Side-chain swaps in a minibinder against a GMP phosphodiesterase delta subunit domain

The starting design is a 78-residue minibinder that rests one strand and two helices against its target, a GMP phosphodiesterase delta subunit domain-containing protein from Heterotrichida. All the structures and binding outcomes described here come from computation, and none has been measured.

Target sequence: MQQSITPETVLGFTEACNDFLCSLSDNIYDIRFGSFRIRDIENNRCLFEIERDFEEATEDTRLIQYSFPPEFLLLRSLGTSIHFSVGSLPASNFRMIERHYFRQNLLQSYDFTIDFMMPNSVNSHEFIYDLPALPKDMVIDMVGNPYETKSDSFFFVEDKLIMHVRAEYDYTGN

Starting binder sequence: VKKTIKFDDGSRVSLDFDLEKLAEEFTEEEFVEMLEKLRDNLFRRFRNLSPEDRRRIRRALRYLQREFERELRRLARR

Backbone model:
């Protein structure tokens, strides 16, 4: 699997990655994430918010554990607002592919693109996540098995993988 | 409804369920199944639970089950 992870590569995955597919140094565009906000679109209600500075990613910050209450799995659409900064190189075709899994089941695949980002800029963008209609038995299993729900977020510039963030989810409100 | 379980070693697990919303979507049997899976997960995840810790877990989950049953009865009177 030496070289080159492309969008087509990750769109073929059937389960969450066990390790990172790129190094921190592959982020040659120095893209840094800042504040995040998640809102329930149907009710226009803020559900989650982190305020933070634009800091370089570390090995610790690219593996994340989230906790949400179980009723979060019943929502239909989320708006995730993300602030991010771009370093000194312009970035064309910035694409995020994010895939969510419960055990061996792909729950949803999201694919977002920003055509161009100016160097030395700060950007704000809201991504619309249409949530899957999960069978009730799967919701029951997901709530009962914290951190067995996982996601990979892959970030590409011109189809070259520059960042990989992994997350695990607890749906008990812990 | 929020319930926090404190273990003998000082660690904690919190559960925070919107029982009204869950009662609109799940039956009592489905909610009990959810709690039983969570109980089994907690017993696996914390290998050195004392008998008292196991009792604390069971008690917290029984409390959530009773509150869910109460919420189901409230909705049935609607």
């Amino acid at each position: 699997m030496q070289q080159s992870i492309t969008p087509e590569t990750v769109l073929g995955f059937t389960e969450a990655c066990n390790d990172f597919l790129c190094s921190l140094s592959d982020n040659i565009y120095d893209i840094r994430f800042g504040s995040f906000r998640i809102r329930d679109i149907e009710n226009n209600r803020c559900l989650f918010e982190i305020e933070r500075d634009f800091e370089e990613a570390t090995e610790d910050t690219r593996l994340i554990q989230y906790s949400f209450p179980p009723e979060f799995l019943l929502l239909r659409s989320l708006g995730t607002s993300i602030h991010f900064s771009v370093g000194s190189l312009p970035a064309s075709n910035f694409r995020m592919i994010e895939r969510h899994y419960f055990r061996q089941n792909l729950l949803q695949s999201y694919d977002f693109t920003i055509d161009f980002m100016m160097p030395n800029s700060v950007n704000s963008h809201e991504f619309i996540y249409d949530l899957p209609a999960l069978p009730k038995d799967m919701v029951i299993d997901m709530v009962g098995n914290p951190y067995e729900t996982k996601s990979d977020s892959f970030f590409f510039v011109e189809d070259k993988l520059i960042m990989h963030v992994r997350a695990e989810y607890d749906y008990t409100g812990n | 409804v929020k319930k926090t379980i404190k273990f003998d070693d000082g660690s904690r697990v919190s559960l925070d369920f919107d029982l009204e919303k869950l009662a609109e979507e799940f039956t009592e049997e489905e909610f009990v199944e959810m709690l039983e899976k969570l109980r089994d997960n907690l017993f696996r995840r914390f290998r050195n639970l004392s008998p008292e810790d196991r009792r604390r877990i069971r008690r917290a989950l029984r409390y959530l089950q009773r509150e869910f049953e109460r919420e189901l009865r409230r909705l049935a009177r609607r």

The binder's second strand, from Ser14 to Phe17, runs along the target's C-terminal tail of Thr172, Gly173 and Asn174. The following loop and first helix meet the target's Pro70, Glu71 and Leu74. The binder's Phe26 and second helix cover a target helix running from Lys136 to Val143, with salt bridges from binder Glu30 to target Lys136 and from binder Lys37 to target Asp141. Further along, the binder's Leu38 lies against the target's Pro146 and Thr172.

Every swap is made in the binder, and each mutant is built from and compared with the current lead, which at first is the starting design.

Mutant 1. With p.Ser14Thr, the modelled interaction stays about the same. Ser14, on the binder's strand, hydrogen bonds through its backbone to the target's Asn174. Threonine keeps that bond and adds one between the two backbones. Its branched side chain generally suits strands, but the extra bond brings no clear benefit, and the swap is not kept.

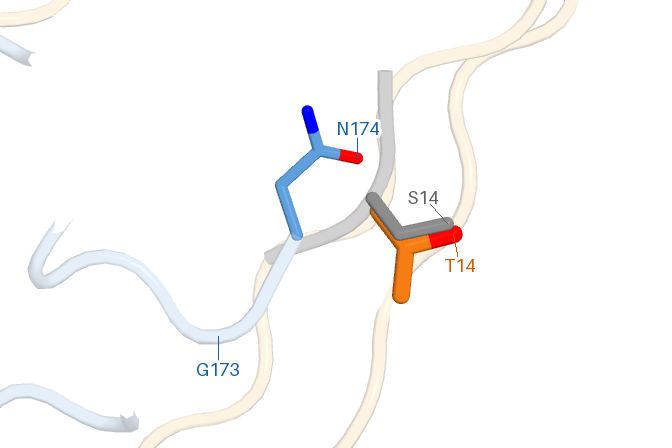
The p.Ser14Thr swap beside target Gly173 and Asn174, with the old side chain in gray, the new one in orange and target residues in blue. The close-ups each come from a single predicted structure, whose polar contacts are dashed; the text follows the consensus of the predictions, so the two can differ.

Mutant 2. The swap p.Asp16Asn leaves the modelled interaction essentially unchanged. Both residues pair backbone to backbone with the target's Thr172 and rest against its Gly173. Asparagine has nearly the shape of aspartate without the charge, so the charge seems to matter little at this strand position. Asp16 stays.

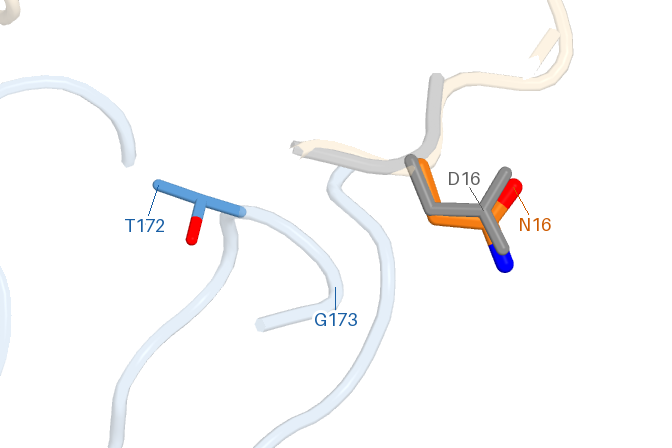
A close-up of p.Asp16Asn with target Thr172 and Gly173.

Mutant 3. After p.Lys21Ala, the modelled interaction is much as before. Lys21, in the binder's first helix, leans on the target's Glu71, whereas the short alanine only grazes Glu71 and Leu74. A lysine beside a glutamate can look valuable, but this pair forms no salt bridge in the model and appears dispensable. The current lead is unchanged.

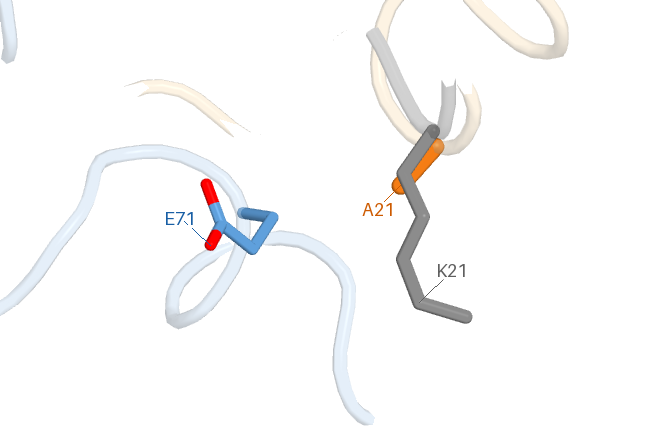
The p.Lys21Ala swap next to target Glu71.

Mutant 4. Combining p.Asp16Asn/p.Leu22Tyr makes the modelled interaction far weaker. Asn16 keeps the usual strand contacts and is neutral alone, so suspicion falls on position 22 in the first helix. Leu22 sits against the target's Pro70, while tyrosine hydrogen bonds to that proline's backbone and also reaches Glu71 and Leu74. Elsewhere, the binder's Phe17, Leu38 and Asn41 gain contacts with target Val143, Gly144 and Asn145, respectively. However, Phe17 leaves target Thr172, Asp18 loses its hydrogen bond to target Glu71, and Glu25 comes off target Leu74. The large ring probably shifts the surrounding fit at a cost that new contacts cannot repay. Both swaps are dropped.

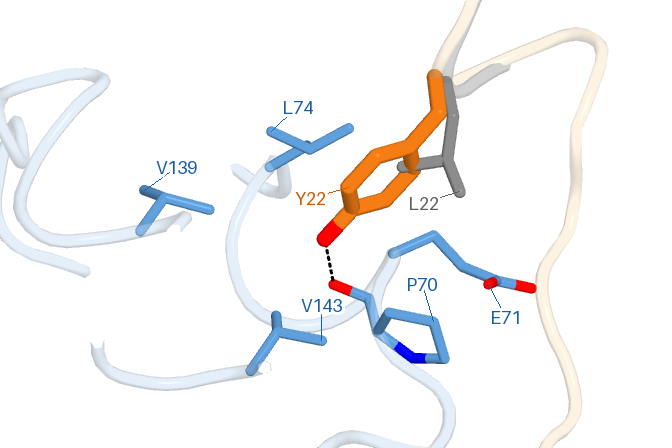
The p.Leu22Tyr swap among target Pro70, Glu71, Leu74, Val139 and Val143.

Mutant 5. With p.Glu30Met/p.Leu38Gly, the modelled interaction weakens sharply, and the binder can no longer be placed reliably. Both positions are in the second helix. Methionine cannot reproduce Glu30's salt bridge to the target's Lys136. Glycine removes the side chain that covers the target's Pro146 and Thr172, and it also tends to destabilize helices. Either change could be responsible, and neither is kept.

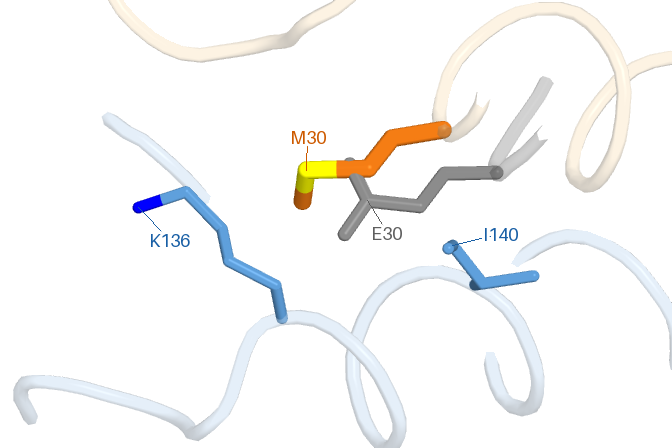
A view of p.Glu30Met with target Lys136 and Ile140.

Mutant 6. The pair p.Leu15Asn/p.Glu33Asp also gives a much weaker modelled interaction, with no dependable bound position. In the current lead, Leu15 on the strand touches the target's Thr172, and Glu33 on the second helix lies against its Ile140. Asparagine puts a polar amide where a hydrophobic side chain was, while aspartate is shorter than glutamate and less comfortable in a helix. This mutant cannot separate the two effects, and it is set aside.

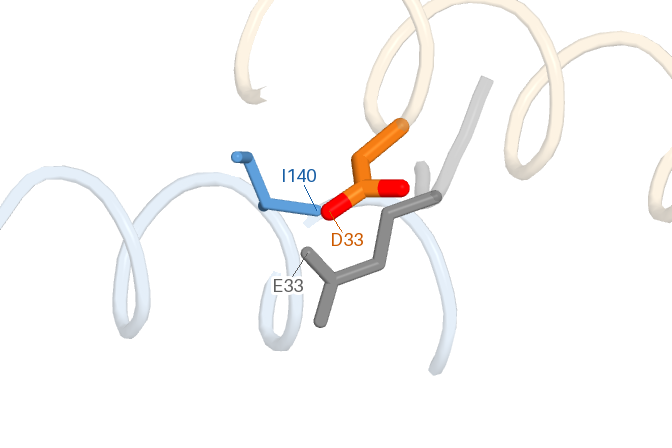
The p.Glu33Asp swap beside target Ile140.

Mutant 7. For p.Leu15Phe, the modelled interaction holds steady. Phenylalanine lies against the target's Thr172 just as leucine does. This strand position evidently has room for a larger hydrophobic group, although the ring finds no new partner on the target. Leu15 remains.

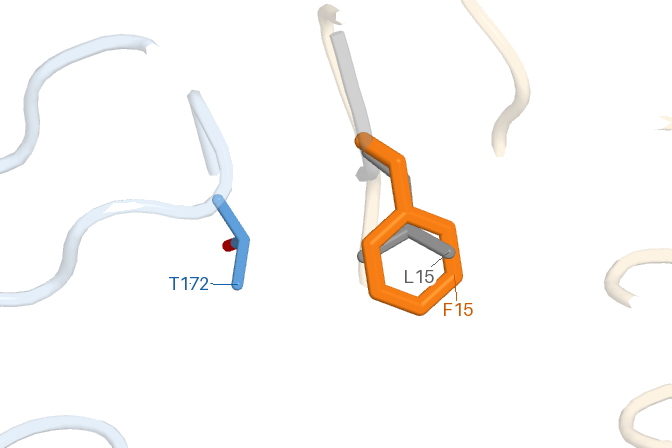
A close-up of p.Leu15Phe against target Thr172.

Mutant 8. Under p.Glu30Trp/p.Asn41Glu, the modelled interaction becomes far weaker, and the binder's placement is uncertain. Tryptophan replaces the partner of the target's Lys136 with a bulky, uncharged ring. Asn41, further along the second helix, only skims the target's Gly144, Asn145, Pro146 and Glu148, so a glutamate there could bring two negative charges together. Both explanations are plausible, but neither is tested alone. The current lead stands.

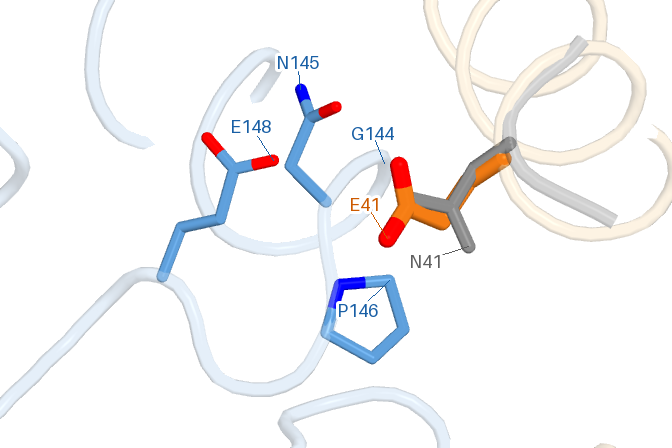
The p.Asn41Glu swap, overlaid on the earlier design's pose, with target Gly144, Asn145, Pro146 and Glu148.

Mutant 9. On its own, p.Leu38Asn greatly weakens the modelled interaction and leaves no convincing bound arrangement. Leu38 reaches from the second helix to the target's Pro146 and Thr172. Asparagine is roughly similar in size but polar, and shielding an amide from water is costly unless it finds hydrogen-bond partners. The result suggests that this spot needs a hydrophobic side chain, which would also fit the outcome of the mutant carrying Gly38. Leucine stays.

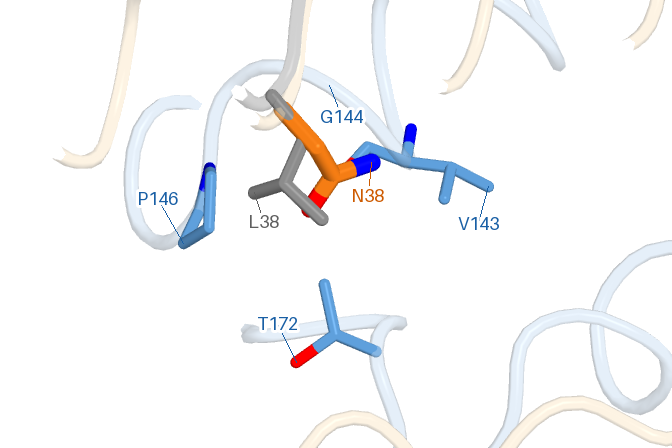
The p.Leu38Asn swap, overlaid on the earlier design's pose, near target Val143, Gly144, Pro146 and Thr172.

Mutant 10. With p.Glu25Asp/p.Asn41Asp, the modelled interaction comes out about level, although the binder adopts a different pose. Glu25, in the first helix, originally touches the target's Leu74 and hydrogen bonds through its backbone to Lys136, whereas Asp25 only brushes the target's Ser88 and Asn120. Position 41 leaves the loop around target Asn145 for Ile114 and Asp115, where the new aspartate hydrogen bonds to the backbone of Asp115 despite their like charges. Because the binder has moved, this tie is no evidence that the original site tolerates either swap. They are not carried forward.

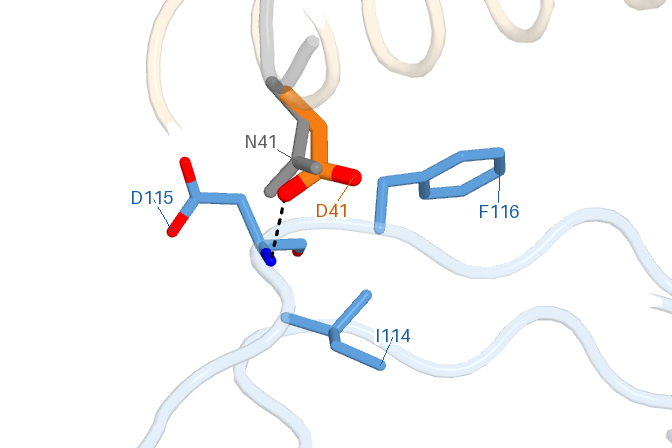
The p.Asn41Asp swap with target Ile114, Asp115 and Phe116, with the old binder overlaid on the new pose.

Mutant 11. Introducing p.Phe26Asp/p.Glu30Met leaves the modelled interaction far weaker, without a trustworthy pose. Phe26, in the loop between the first two helices, nestles among the target's Leu74, Lys136, Val139 and Ile140. A small, charged aspartate is a poor chemical match for that largely hydrophobic patch. Met30 also gives up the salt bridge to target Lys136, so the loss cannot be assigned to position 26 alone. Both swaps are discarded.

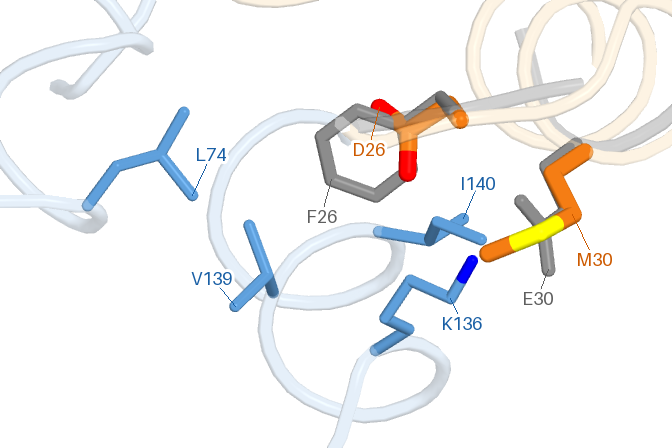
The p.Phe26Asp/p.Glu30Met swaps, overlaid on the earlier design's pose, with target Leu74, Lys136, Val139 and Ile140.

Mutant 12. With p.Lys21Pro/p.Glu69Arg, the modelled interaction gets stronger. Pro21 rests on the target's Glu71 as lysine does, and position 69, in the binder's third helix, has no lasting contact with the target before or after. These contacts do not explain the gain. Proline might steady the beginning of the first helix, or arginine might shift the binder's charge favorably, but neither swap can take the credit alone. This mutant becomes the current lead, and both swaps are carried forward.

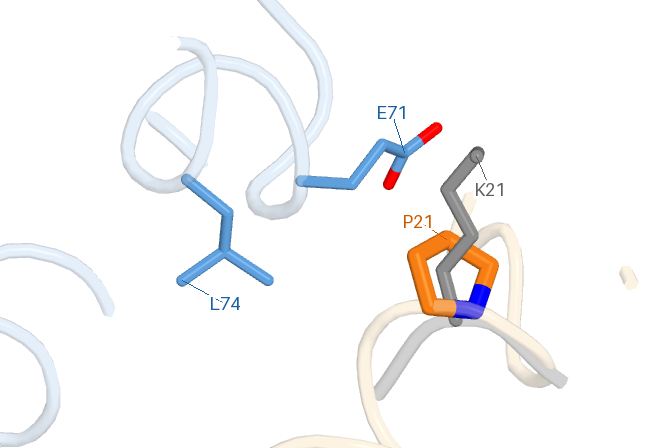
A view of p.Lys21Pro beside target Glu71 and Leu74.

Mutant 13. Applied to the new lead, p.Asp16Asn makes no real difference to the modelled interaction. The backbone pairing with the target's Thr172 and the contact with its Gly173 both persist. This again suggests a contact that depends more on the main chain than on side-chain charge. Asp16 is retained.

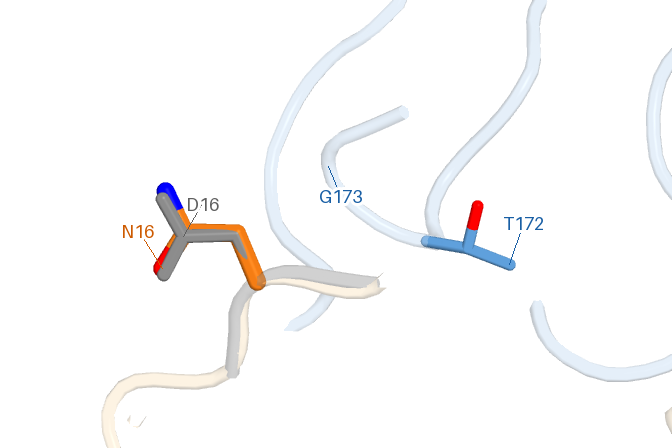
The p.Asp16Asn swap alongside target Thr172 and Gly173.

Mutant 14. The modelled interaction gets stronger when p.Asp18Gly is introduced. Asp18, in the loop between the strand and the first helix, hydrogen bonds through its backbone to the target's Glu71, but it also presses its own negative side chain against that glutamate. Glycine keeps the hydrogen bond and removes the side chain. Relief of charge repulsion is the likely reason for the gain, though glycine's flexibility may also help the loop. The swap joins Pro21 and Arg69 in the current lead.

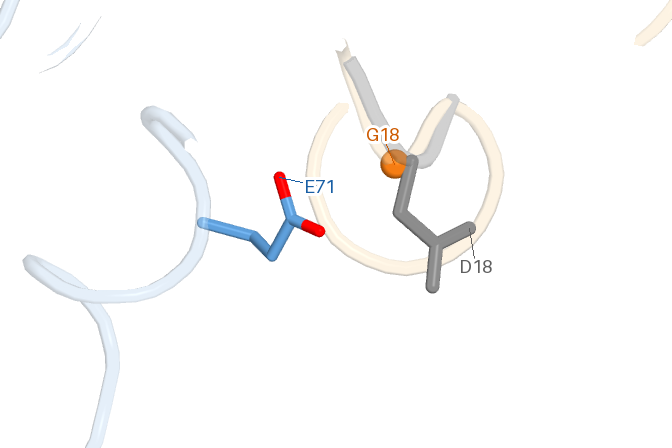
A close-up of p.Asp18Gly with target Glu71.

Mutant 15. In this background, p.Ser14Thr leaves the modelled interaction about where it was. Ser14 already makes the backbone-to-backbone bond with the target's Asn174, and threonine reproduces its hydrogen bonding. The added methyl group seems to have nothing to contribute, so serine stays.

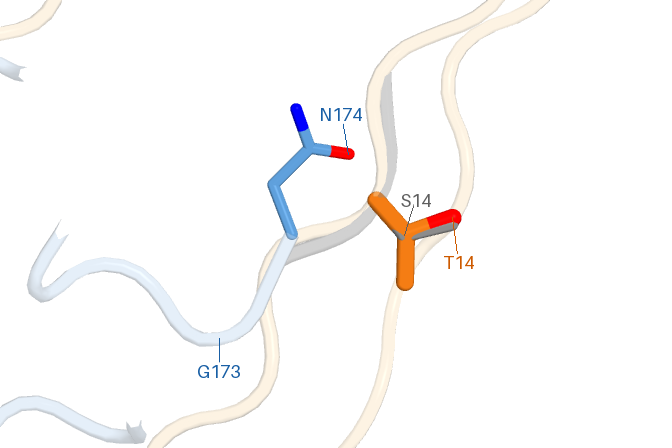
The p.Ser14Thr swap near target Gly173 and Asn174.

Mutant 16. With p.Gly18Asp/p.Glu33Asp, the modelled interaction gets weaker. Aspartate at position 18 puts a negative charge back beside the target's Glu71, while Asp33 still touches the target's Ile140. Undoing the glycine swap is the likeliest cause, although a cost from Asp33 cannot be excluded. The binder keeps its pose with Asp33 here, which hints that Asn15 is the more disruptive swap in mutant 6. The current lead keeps Gly18 and Glu33.

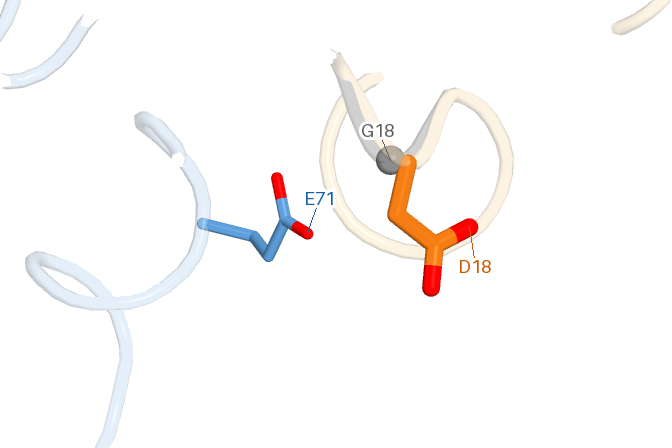
The p.Gly18Asp swap next to target Glu71.

Mutant 17. The combination p.Met34His/p.Leu38Ile makes the modelled interaction much weaker, and no reliable complex emerges. Met34, in the second helix, lies across the target's Ile140 and Val143, a hydrophobic surface that probably suits it better than a rigid, polar histidine. Isoleucine keeps position 38 hydrophobic, but it branches closer to the backbone and may fit differently against the target's Pro146 and Thr172. The two effects cannot be separated, and neither swap is adopted.

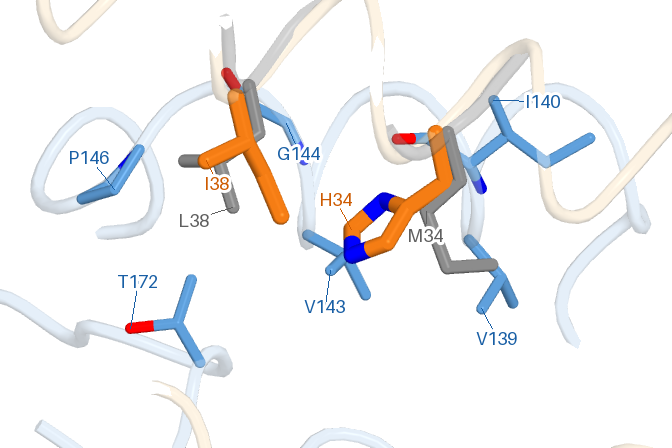
The p.Met34His/p.Leu38Ile swaps, overlaid on the earlier design's pose, with target Val139, Ile140, Val143, Gly144, Pro146 and Thr172.

The best design overall is mutant 14, which carries p.Asp18Gly/p.Lys21Pro/p.Glu69Arg. Its modelled interaction is far stronger than that of the starting design, and its interface is predicted with confidence.

Final binder sequence: VKKTIKFDDGSRVSLDFGLEPLAEEFTEEEFVEMLEKLRDNLFRRFRNLSPEDRRRIRRALRYLQREFRRELRRLARR

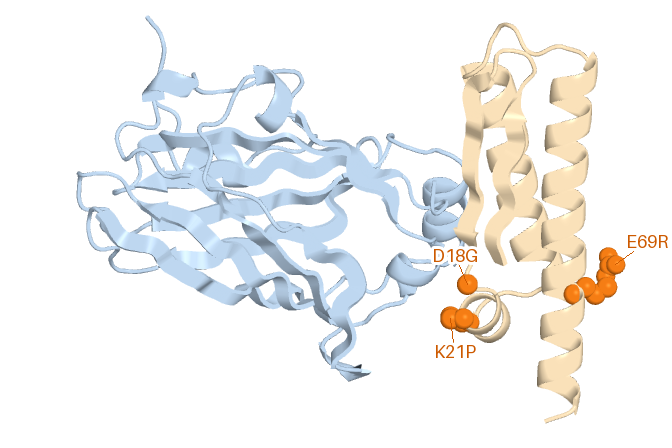
The whole final complex, with the target in pale blue, the binder in pale orange and the side chains that differ from the start as orange spheres.

For this target, the predictions favor a binder strand that pairs with the tail from Thr172 to Asn174 through its backbone. Binder position 14 accepts serine or threonine, position 16 aspartate or asparagine, and position 15 leucine or phenylalanine. Beside the target's Glu71, they favor glycine at binder position 18, which offers a backbone hydrogen bond without an opposing negative charge. Pro21 and Arg69 are favored as a pair.

The heart of the predicted interface is hydrophobic. Binder Phe17 and Leu22 meet target Pro70, binder Phe26 and Met34 cover the patch formed by target Val139, Ile140 and Val143, and binder Leu38 sits on target Pro146 and Thr172. The evidence is most direct for Leu38, since the other positions are changed only in combination or not at all. Around this core, the favored design keeps acidic Glu30 opposite target Lys136 and basic Lys37 opposite target Asp141, though neither salt bridge is tested alone. The predictions argue against polar or charged residues in the hydrophobic core, a bulky tyrosine at position 22 and an aspartate at position 18.